# Fitting a nanobody to a YbaB/EbfC protein

The surface this nanobody covers has two parts: a helix where alanines lie among methionine, histidine and charged side chains, and a neighbouring loop of serine, proline and glycine. It belongs to a YbaB/EbfC DNA-binding family protein from Amycolatopsis. All structures and outcomes here are computed predictions, plausible but unverified by experiment.

Target sequence: MDGQIQYREFASALRGFRKTLTGIEATADSPGGLVRATTDAHGRLLELELDRRIYRATDSRALAATIAMTVHAAAEAARAEIERIAGELFSR

Starting nanobody: QVQLVESGGGLVQAGGSLRLSCAASGFTISKFSMYWYRQAPGKEREWVAAISPSGDYKEYADSVKGRFTISRDNAKNTVYLQMNSLKPEDTAVYYCYVYVDDAYWGQGTQVTVSA

Structure prediction before any mutation:
């Protein structure tokens, strides 16, 4: 009897945790606000915003590196939020 | 009062090495991507290297890839640029850069590479 109640409470907490993880997104900005990227917790790119000033860039390699860096920064922020939430769950 | 202070520049012969440091104060670098730029006389400031907040992802300009290494020590609130196999073309003022709530630049450190 008590084990079934604890199991249901545990399963409910796990389902809530999975929903929270599924919904985690993070946004990062590049220097000068030229690039903004939003990713989920798996690092999947969900949104990429480019300021029209990027069309003035004369170095496409530098622009590409800036975009990549911004995407990675967003993914790192989303991953950090997952780690924070997991830490709170296990610390009771 | 976000502040970035670069150090470690100097005069070095081609093929030599230097290690630049960027000491940050007024904020904690651990949450921010950090960047190195450089500016040669008469030229526009150009990007050199970038490092993600955790340090797990790094990017370099093609002209320095394989020779320069960006790193960070978040506990010391400091970013580094290890410059190896230096060429005269690397002669510039090197700047540390971060975007927190606005753009912040260091004062720069001069690197001069003689032939």
């Amino acid at each position: 009897m008590d084990g079934q109640i604890q199991y249901r409470e545990f399963a409910s907490a796990l389902r809530g945790f999975r929903k929270t993880l599924t919904g985690i997104e993070a946004t990062a900005d590049s220097p000068g606000g030229l690039v903004r990227a939003t990713t989920d917790a798996h690092g999947r790119l969900l949104e990429l915003e480019l300021d029209r000033r990027i069309y003035r860039a004369t170095d496409s390699r530098a622009l590409a590196a800036t975009i990549a860096m911004t995407v990675h920064a967003a993914a790192e922020a989303a991953r950090a939020e997952i780690e924070r939430i997991a830490g709170e769950l296990f610390s009771r | 009062q976000v502040q970035l202070v670069e150090s470690g520049g100097g005069l070095v012969q081609a093929g030599g090495s230097l290690r630049l440091s960027c000491a940050a104060s007024g904020f904690t670098i651990s949450k921010f991507s950090m960047y190195w730029y450089r500016q040669a006389p008469g030229k526009e400031r150009e990007w050199v290297a970038a490092i993600s907040p955790s340090g797990d992802y790094k990017e370099y300009a093609d002209s320095v890839k394989g020779r320069f290494t960006i790193s960070r020590d978040n506990a010391k609130n400091t970013v580094y640029l290890q410059m190896n196999s230096l060429k005269p073309e690397d002669t510039a003022v090197y700047y540390c850069y971060v975007y927190v709530d606005d753009a912040y630049w260091g004062q720069g450190t001069q690197v001069t590479v003689s032939a």

Numbering runs sequentially along each chain, without an antibody scheme, and residues are the binder's unless marked as the target's. Each mutant is built from and compared with the reference, the best design so far.

## Y35P, S54E and Y57A

Problem: After Y35P, S54E and Y57A, does predicted binding go down?

Solution: Yes, it goes down. In the reference, CDR1's Tyr35 touches target Pro31 and Met69. In CDR2, Ser54 hydrogen-bonds to target Glu76, and Tyr57 covers target Ala68, Met69 and His72. The mutant cannot be placed reliably; lost rings and repulsion between glutamates could both contribute.

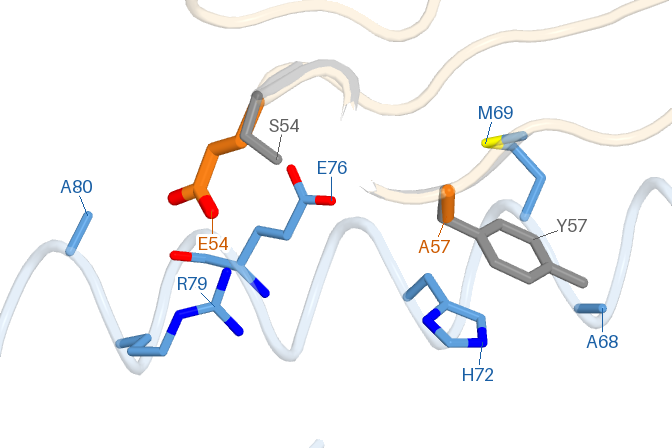
Y57A and S54E overlaid on the reference pose near target Met69, His72 and Glu76, with old side chains gray, new ones orange and target residues blue. In every panel, a dashed line is a polar contact in that particular model; the text counts only contacts that most of the models share.

## Y57M

Problem: Is Y57M predicted to bind more strongly or more weakly than the reference?

Solution: More weakly, with no dependable pose. Methionine is hydrophobic but flexible, and probably cannot replace the broad ring that Tyr57 lays against the target helix.

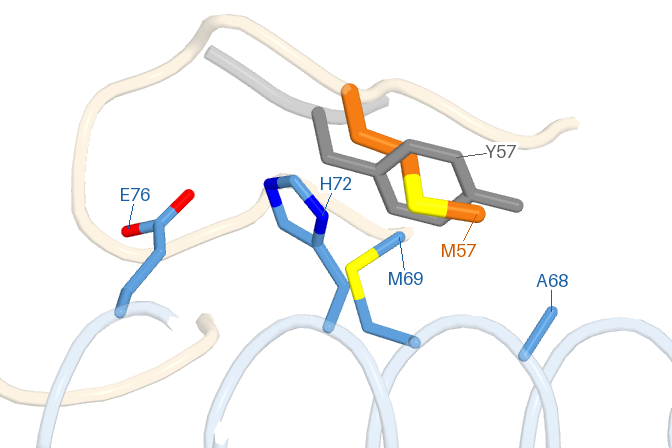
Y57M beside target Ala68, Met69 and His72.

## Y97I

Problem: Does modelled binding get worse or better with Y97I?

Solution: Better, most likely. In CDR3, Ile97 keeps tyrosine's contact with target Pro31 but gives up its hydrogen bond to the backbone of target Gly32. Meanwhile, Tyr99 gains contact with target Ser30, so a smaller side chain may let the loops settle together. Y97I joins the reference.

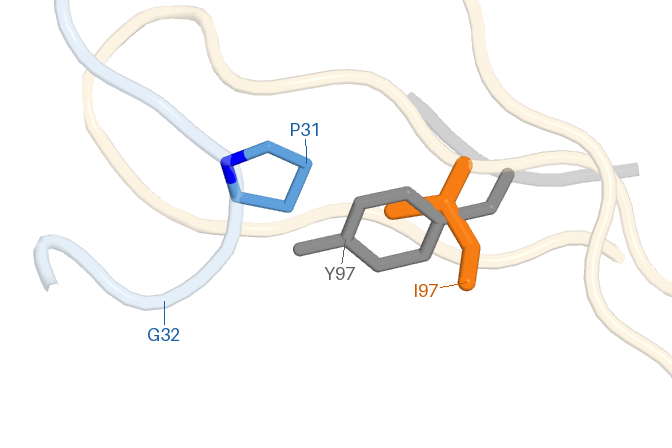
Y97I beside target Pro31 and Gly32.

## Y57F, E59R and Y99R

Problem: Do Y57F, E59R and Y99R lower predicted binding?

Solution: Yes, sharply, and no clear pose emerges. Tyr57 loses its hydroxyl, while arginines replace Glu59, which rests on target Ala65 and Met69, and Tyr99, which lies along target Asp29 to Pro31. Positive charge near target Arg61 may be part of the trouble.

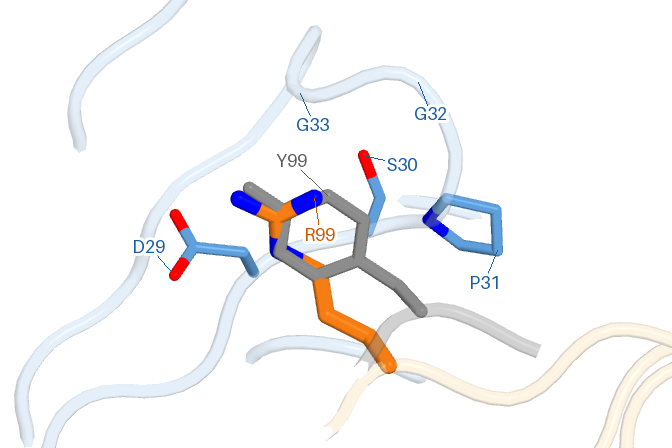
Y99R beside target Asp29 through Gly33.

## S33I, S52N and D56S

Problem: Is the S33I, S52N and D56S mutant a stronger or weaker binder?

Solution: Much weaker, by prediction. CDR1's Ser33 sits against target Met69, while in CDR2 Ser52 hydrogen-bonds to target Glu76 and Asp56 only grazes it. The mutant's placement is uncertain, but larger replacements for the serines may crowd the helix.

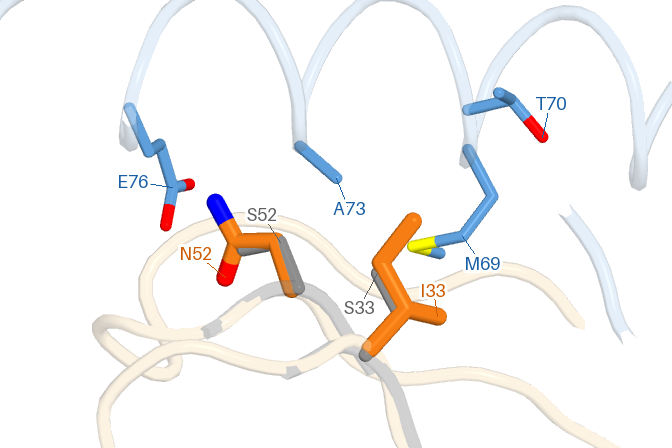
S52N and S33I overlaid on the reference pose near target Met69 and Glu76.

## S54N

Problem: Does expected binding get worse or better with S54N?

Solution: Far worse, most likely, with no trustworthy pose. Ser54 holds target Glu76 through both backbone and side-chain hydrogen bonds. Asparagine can also donate hydrogen bonds, so the result suggests that serine's short reach and geometry matter beyond polarity alone.

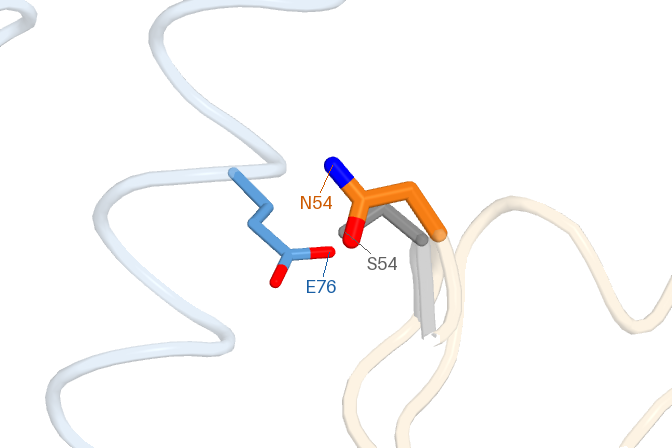
S54N beside target Glu76.

## I51V, S52M and S54F

Problem: After I51V, S52M and S54F, does computed binding fall?

Solution: Yes, steeply, leaving the pose unresolved. Ile51 merely brushes target Met69, but both serines hydrogen-bond to target Glu76. Methionine and phenylalanine would offer that carboxylate greasy bulk in place of hydroxyl partners.

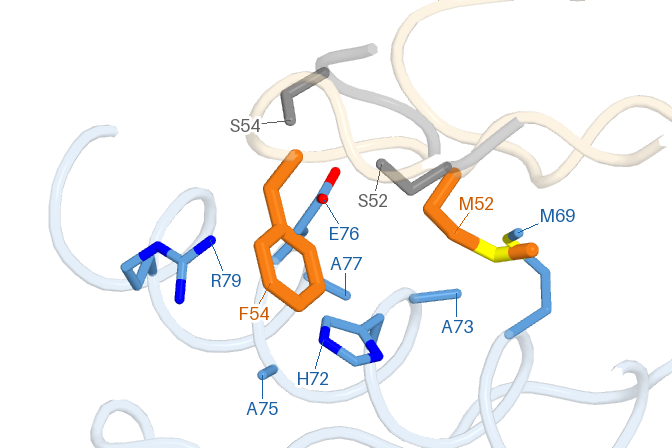
S52M and S54F overlaid on the reference pose near target His72, Ala73 and Glu76.

## S33D, Y57F and Y99L

Problem: Do S33D, Y57F and Y99L make a stronger or weaker predicted binder?

Solution: A much weaker one, without a reliable pose. Aspartate would put charge beside hydrophobic target Met69, phenylalanine removes Tyr57's hydroxyl, and leucine takes Tyr99's flat ring off the target loop. Any of these could contribute.

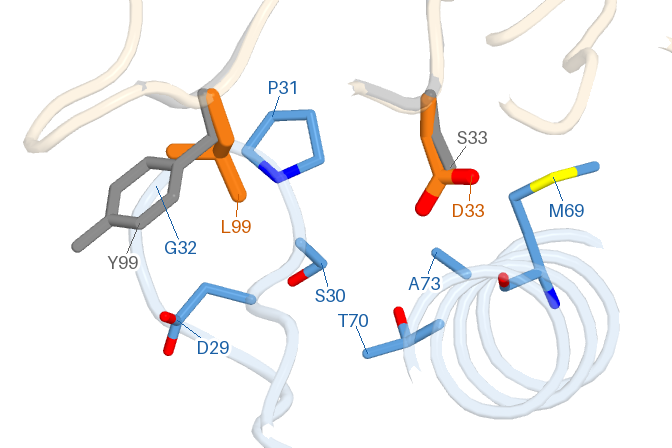
Y99L and S33D overlaid on the reference pose near target Pro31 and Met69.

## S33R, Y57W and Y99F

Problem: Is modelled binding worse or better with S33R, Y57W and Y99F?

Solution: Far worse, most likely, and the placement is unclear. Both tyrosine sites stay aromatic, yet that does not preserve the fit. Arginine and tryptophan may be too bulky around target Met69, or Tyr99's hydroxyl may matter at the target loop.

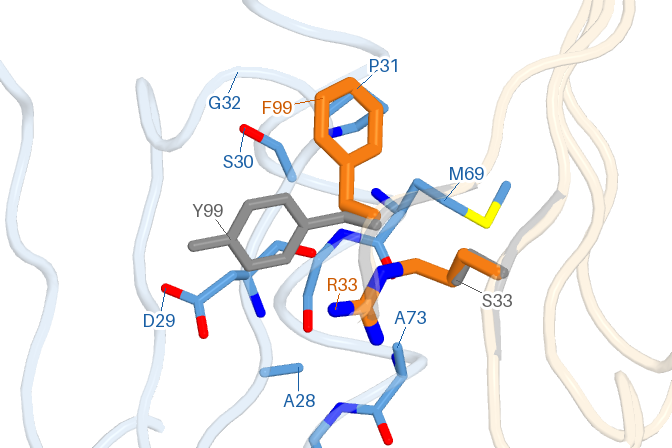
Y99F and S33R overlaid on the reference pose near target Pro31, Met69 and Ala73.

## A50Y, Y57M and E59S

Problem: After A50Y, Y57M and E59S, does predicted binding drop?

Solution: Yes, a long way, with no convincing pose. All three original CDR2 residues lie against target Met69. Y57M is already unfavorable alone, and enlarging Ala50 while shortening Glu59 plausibly distorts the cradle around that methionine further.

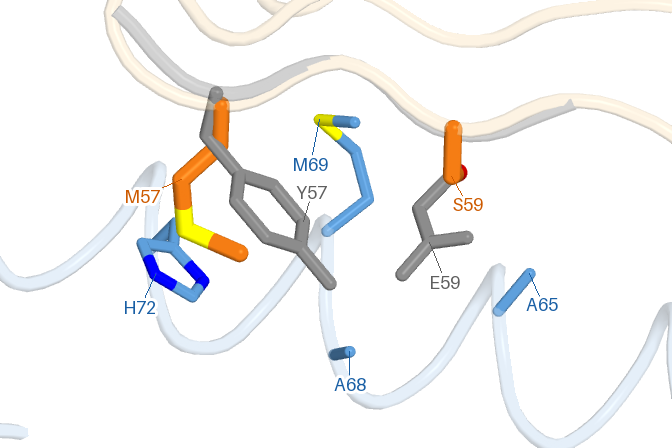
Y57M and E59S overlaid on the reference pose near target Ala65, Met69 and His72.

## K31S, S52M and A103E

Problem: Is the K31S, S52M and A103E mutant stronger or weaker than the reference?

Solution: Much weaker in predicted binding, and its pose is uncertain. CDR1's Lys31 has no lasting target contact, and CDR3's Ala103 just skims target Gly32. Losing Ser52's hydrogen bond to target Glu76 is a natural suspect, though this mutant does not isolate it.

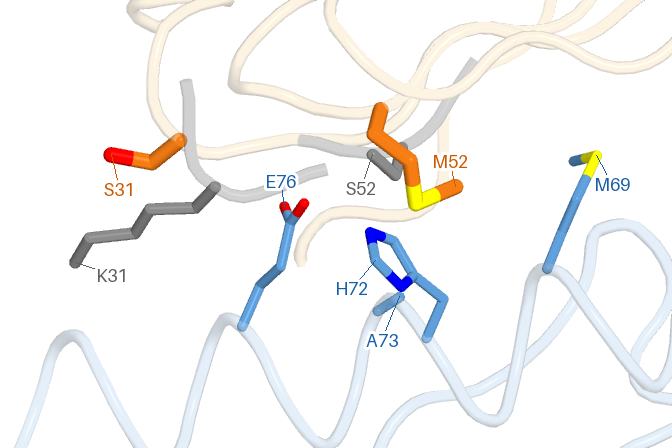
S52M and K31S with target Met69, His72, Ala73 and Glu76.

## K58T, V100I and A103D

Problem: Does computed binding get worse or better with K58T, V100I and A103D?

Solution: Far better, most likely. Where alanine hardly reaches the target, Asp103 meets target Pro31 and hydrogen-bonds to the backbone of target Gly32, whose amide suits a carboxylate. Tyr99 also spreads onto target Gly32 and Gly33.

Position 58 still only grazes target Met69, and position 100 still has no steady contact. A closer grip on the loop may explain the gain, but the three mutations share the credit, and all are carried forward.

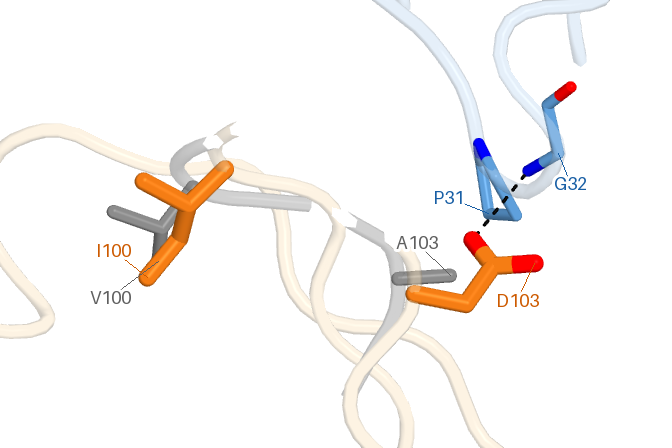
A103D and V100I with target Pro31 and Gly32.

## S33T, Y35Q and Y57E

Problem: Do S33T, Y35Q and Y57E reduce expected binding?

Solution: Yes, greatly, and the mutant has no settled pose. Threonine adds bulk beside target Met69, while flexible polar chains replace Tyr35 on target Pro31 and Tyr57 on the helix. These largely nonpolar patches probably prefer the rings.

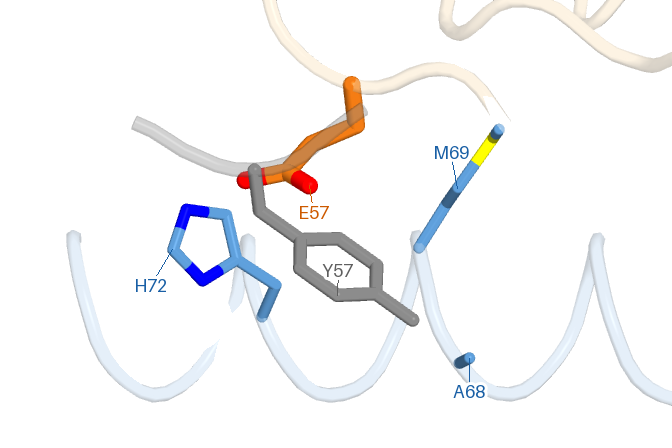
Y57E beside target Ala68, Met69 and His72.

## S33D, Y57E and Y99R

Problem: Is predicted binding stronger or weaker with S33D, Y57E and Y99R?

Solution: Much weaker, with no dependable placement. Acids replace Ser33 and Tyr57 around target Met69, and arginine replaces the ring spanning target Asp29 to Gly33. Burying charges is costly, which may compound the lost packing.

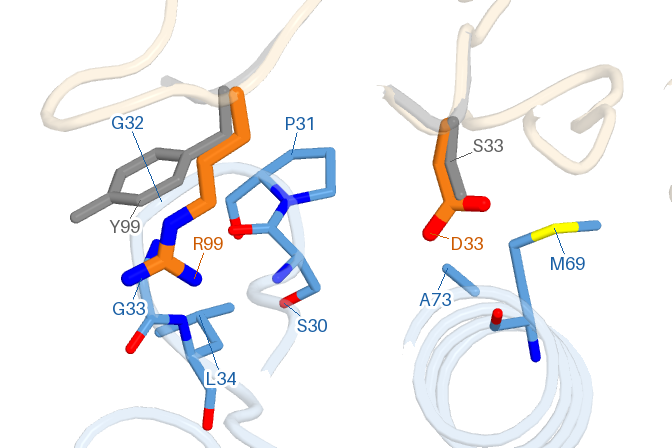
Y99R and S33D overlaid on the reference pose near target Pro31, Gly32 and Met69.

## S33A

Problem: Does modelled binding get worse or better with S33A?

Solution: Most likely neither. Alanine touches target Met69 as serine does, suggesting that the hydroxyl is dispensable. Elsewhere, framework Asp62 gains packing against target Arg61, while Glu59 loses its salt bridge to that arginine. The reference keeps Ser33.

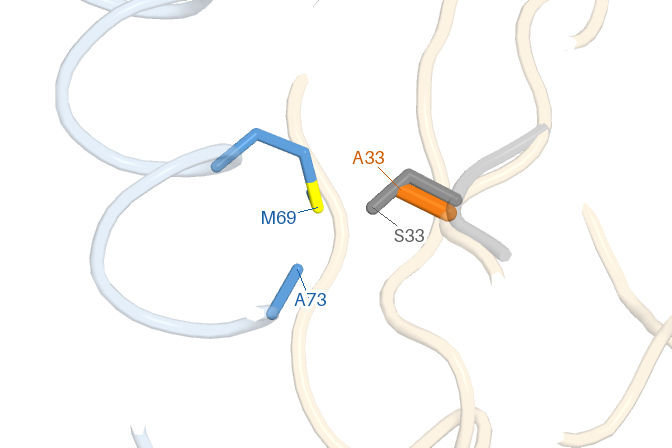
S33A beside target Met69 and Ala73.

## T28S, D56N and I97L

Problem: After T28S, D56N and I97L, does predicted binding go down?

Solution: No, it goes up instead, and all three enter the reference. The contacts do not explain why: CDR1's position 28 still lacks a steady partner, 56 still brushes target Glu76, and 97 still rests on target Pro31. Removing a negative charge near that glutamate could help, as could leucine's shape.

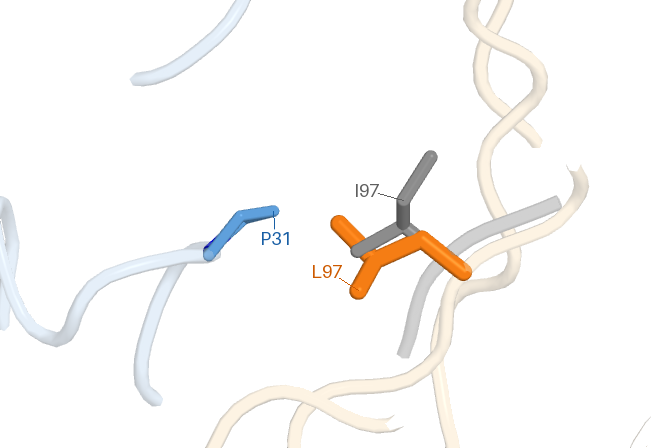
I97L beside target Pro31.

## P53V

Problem: Is P53V a stronger or weaker binder than the reference?

Solution: Much weaker, as modelled. CDR2's Pro53 sits on target Ala73, whereas valine leans on target Glu76 and makes a backbone hydrogen bond to it. That new bond apparently cannot make up for proline's fit, or for the rigidity it may provide between Ser52 and Ser54.

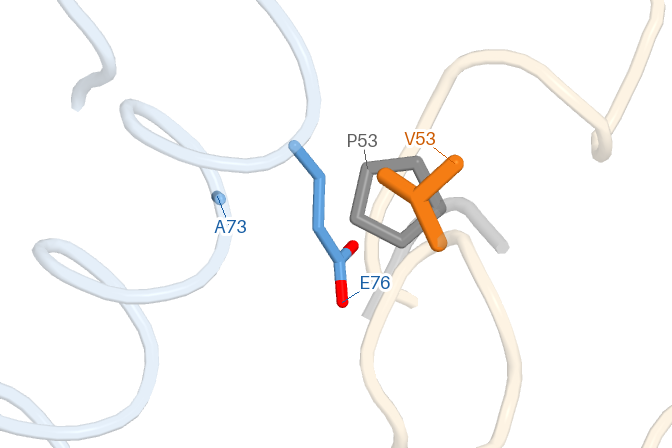
P53V beside target Ala73 and Glu76.

## Y35R, P53D and S54A

Problem: Is expected binding worse or better with Y35R, P53D and S54A?

Solution: Far worse, most likely, and no reliable pose remains. The mutations remove the ring on target Pro31 and Met69, the proline on target Ala73 and a hydroxyl bonded to target Glu76. Asp53 may also repel that glutamate.

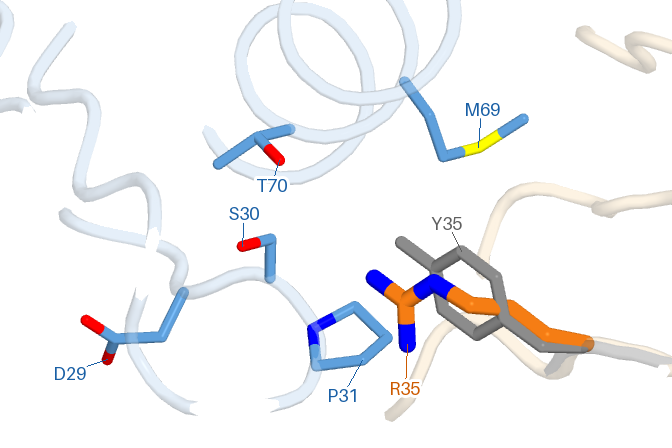
Y35R overlaid on the reference pose near target Pro31 and Met69.

## The final design

The best design carries T28S, D56N, K58T, Y97L, V100I and A103D, and is predicted to bind far better than the starting nanobody, with a confidently modelled interface.

Final sequence: QVQLVESGGGLVQAGGSLRLSCAASGFSISKFSMYWYRQAPGKEREWVAAISPSGNYTEYADSVKGRFTISRDNAKNTVYLQMNSLKPEDTAVYYCLVYIDDDYWGQGTQVTVSA

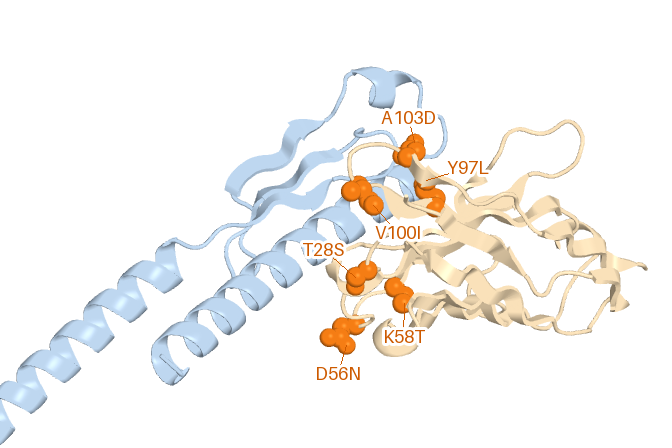
The final complex, with the target pale blue, the binder pale orange and side chains that differ from the start as orange spheres.

## What this target wants from a binder

Along the helix, the predictions favor keeping the original contacts. Ser52 and Ser54 offer short hydrogen-bond donors to target Glu76, with rigid Pro53 between them on target Ala73. Aromatic Tyr35 and Tyr57 surround target Met69 together with small residues: Ala50, and serine or alanine at 33. Framework Trp47 covers target Ala62 and Ala65, and acidic Glu59 and Asp62 pair with target Arg61, though none of these three is tested alone.

At the target loop, the predictions favor leucine or isoleucine at 97, tyrosine at 99, and aspartate at 103 to meet the backbone, the last tested only alongside Thr58 and Ile100.

They disfavor replacing Pro53, Ser54 or Tyr57, where single mutations give the clearest evidence. Combined mutants also argue, less directly, against bulky replacements for the serines at target Glu76 and against new charge or crowding around target Met69.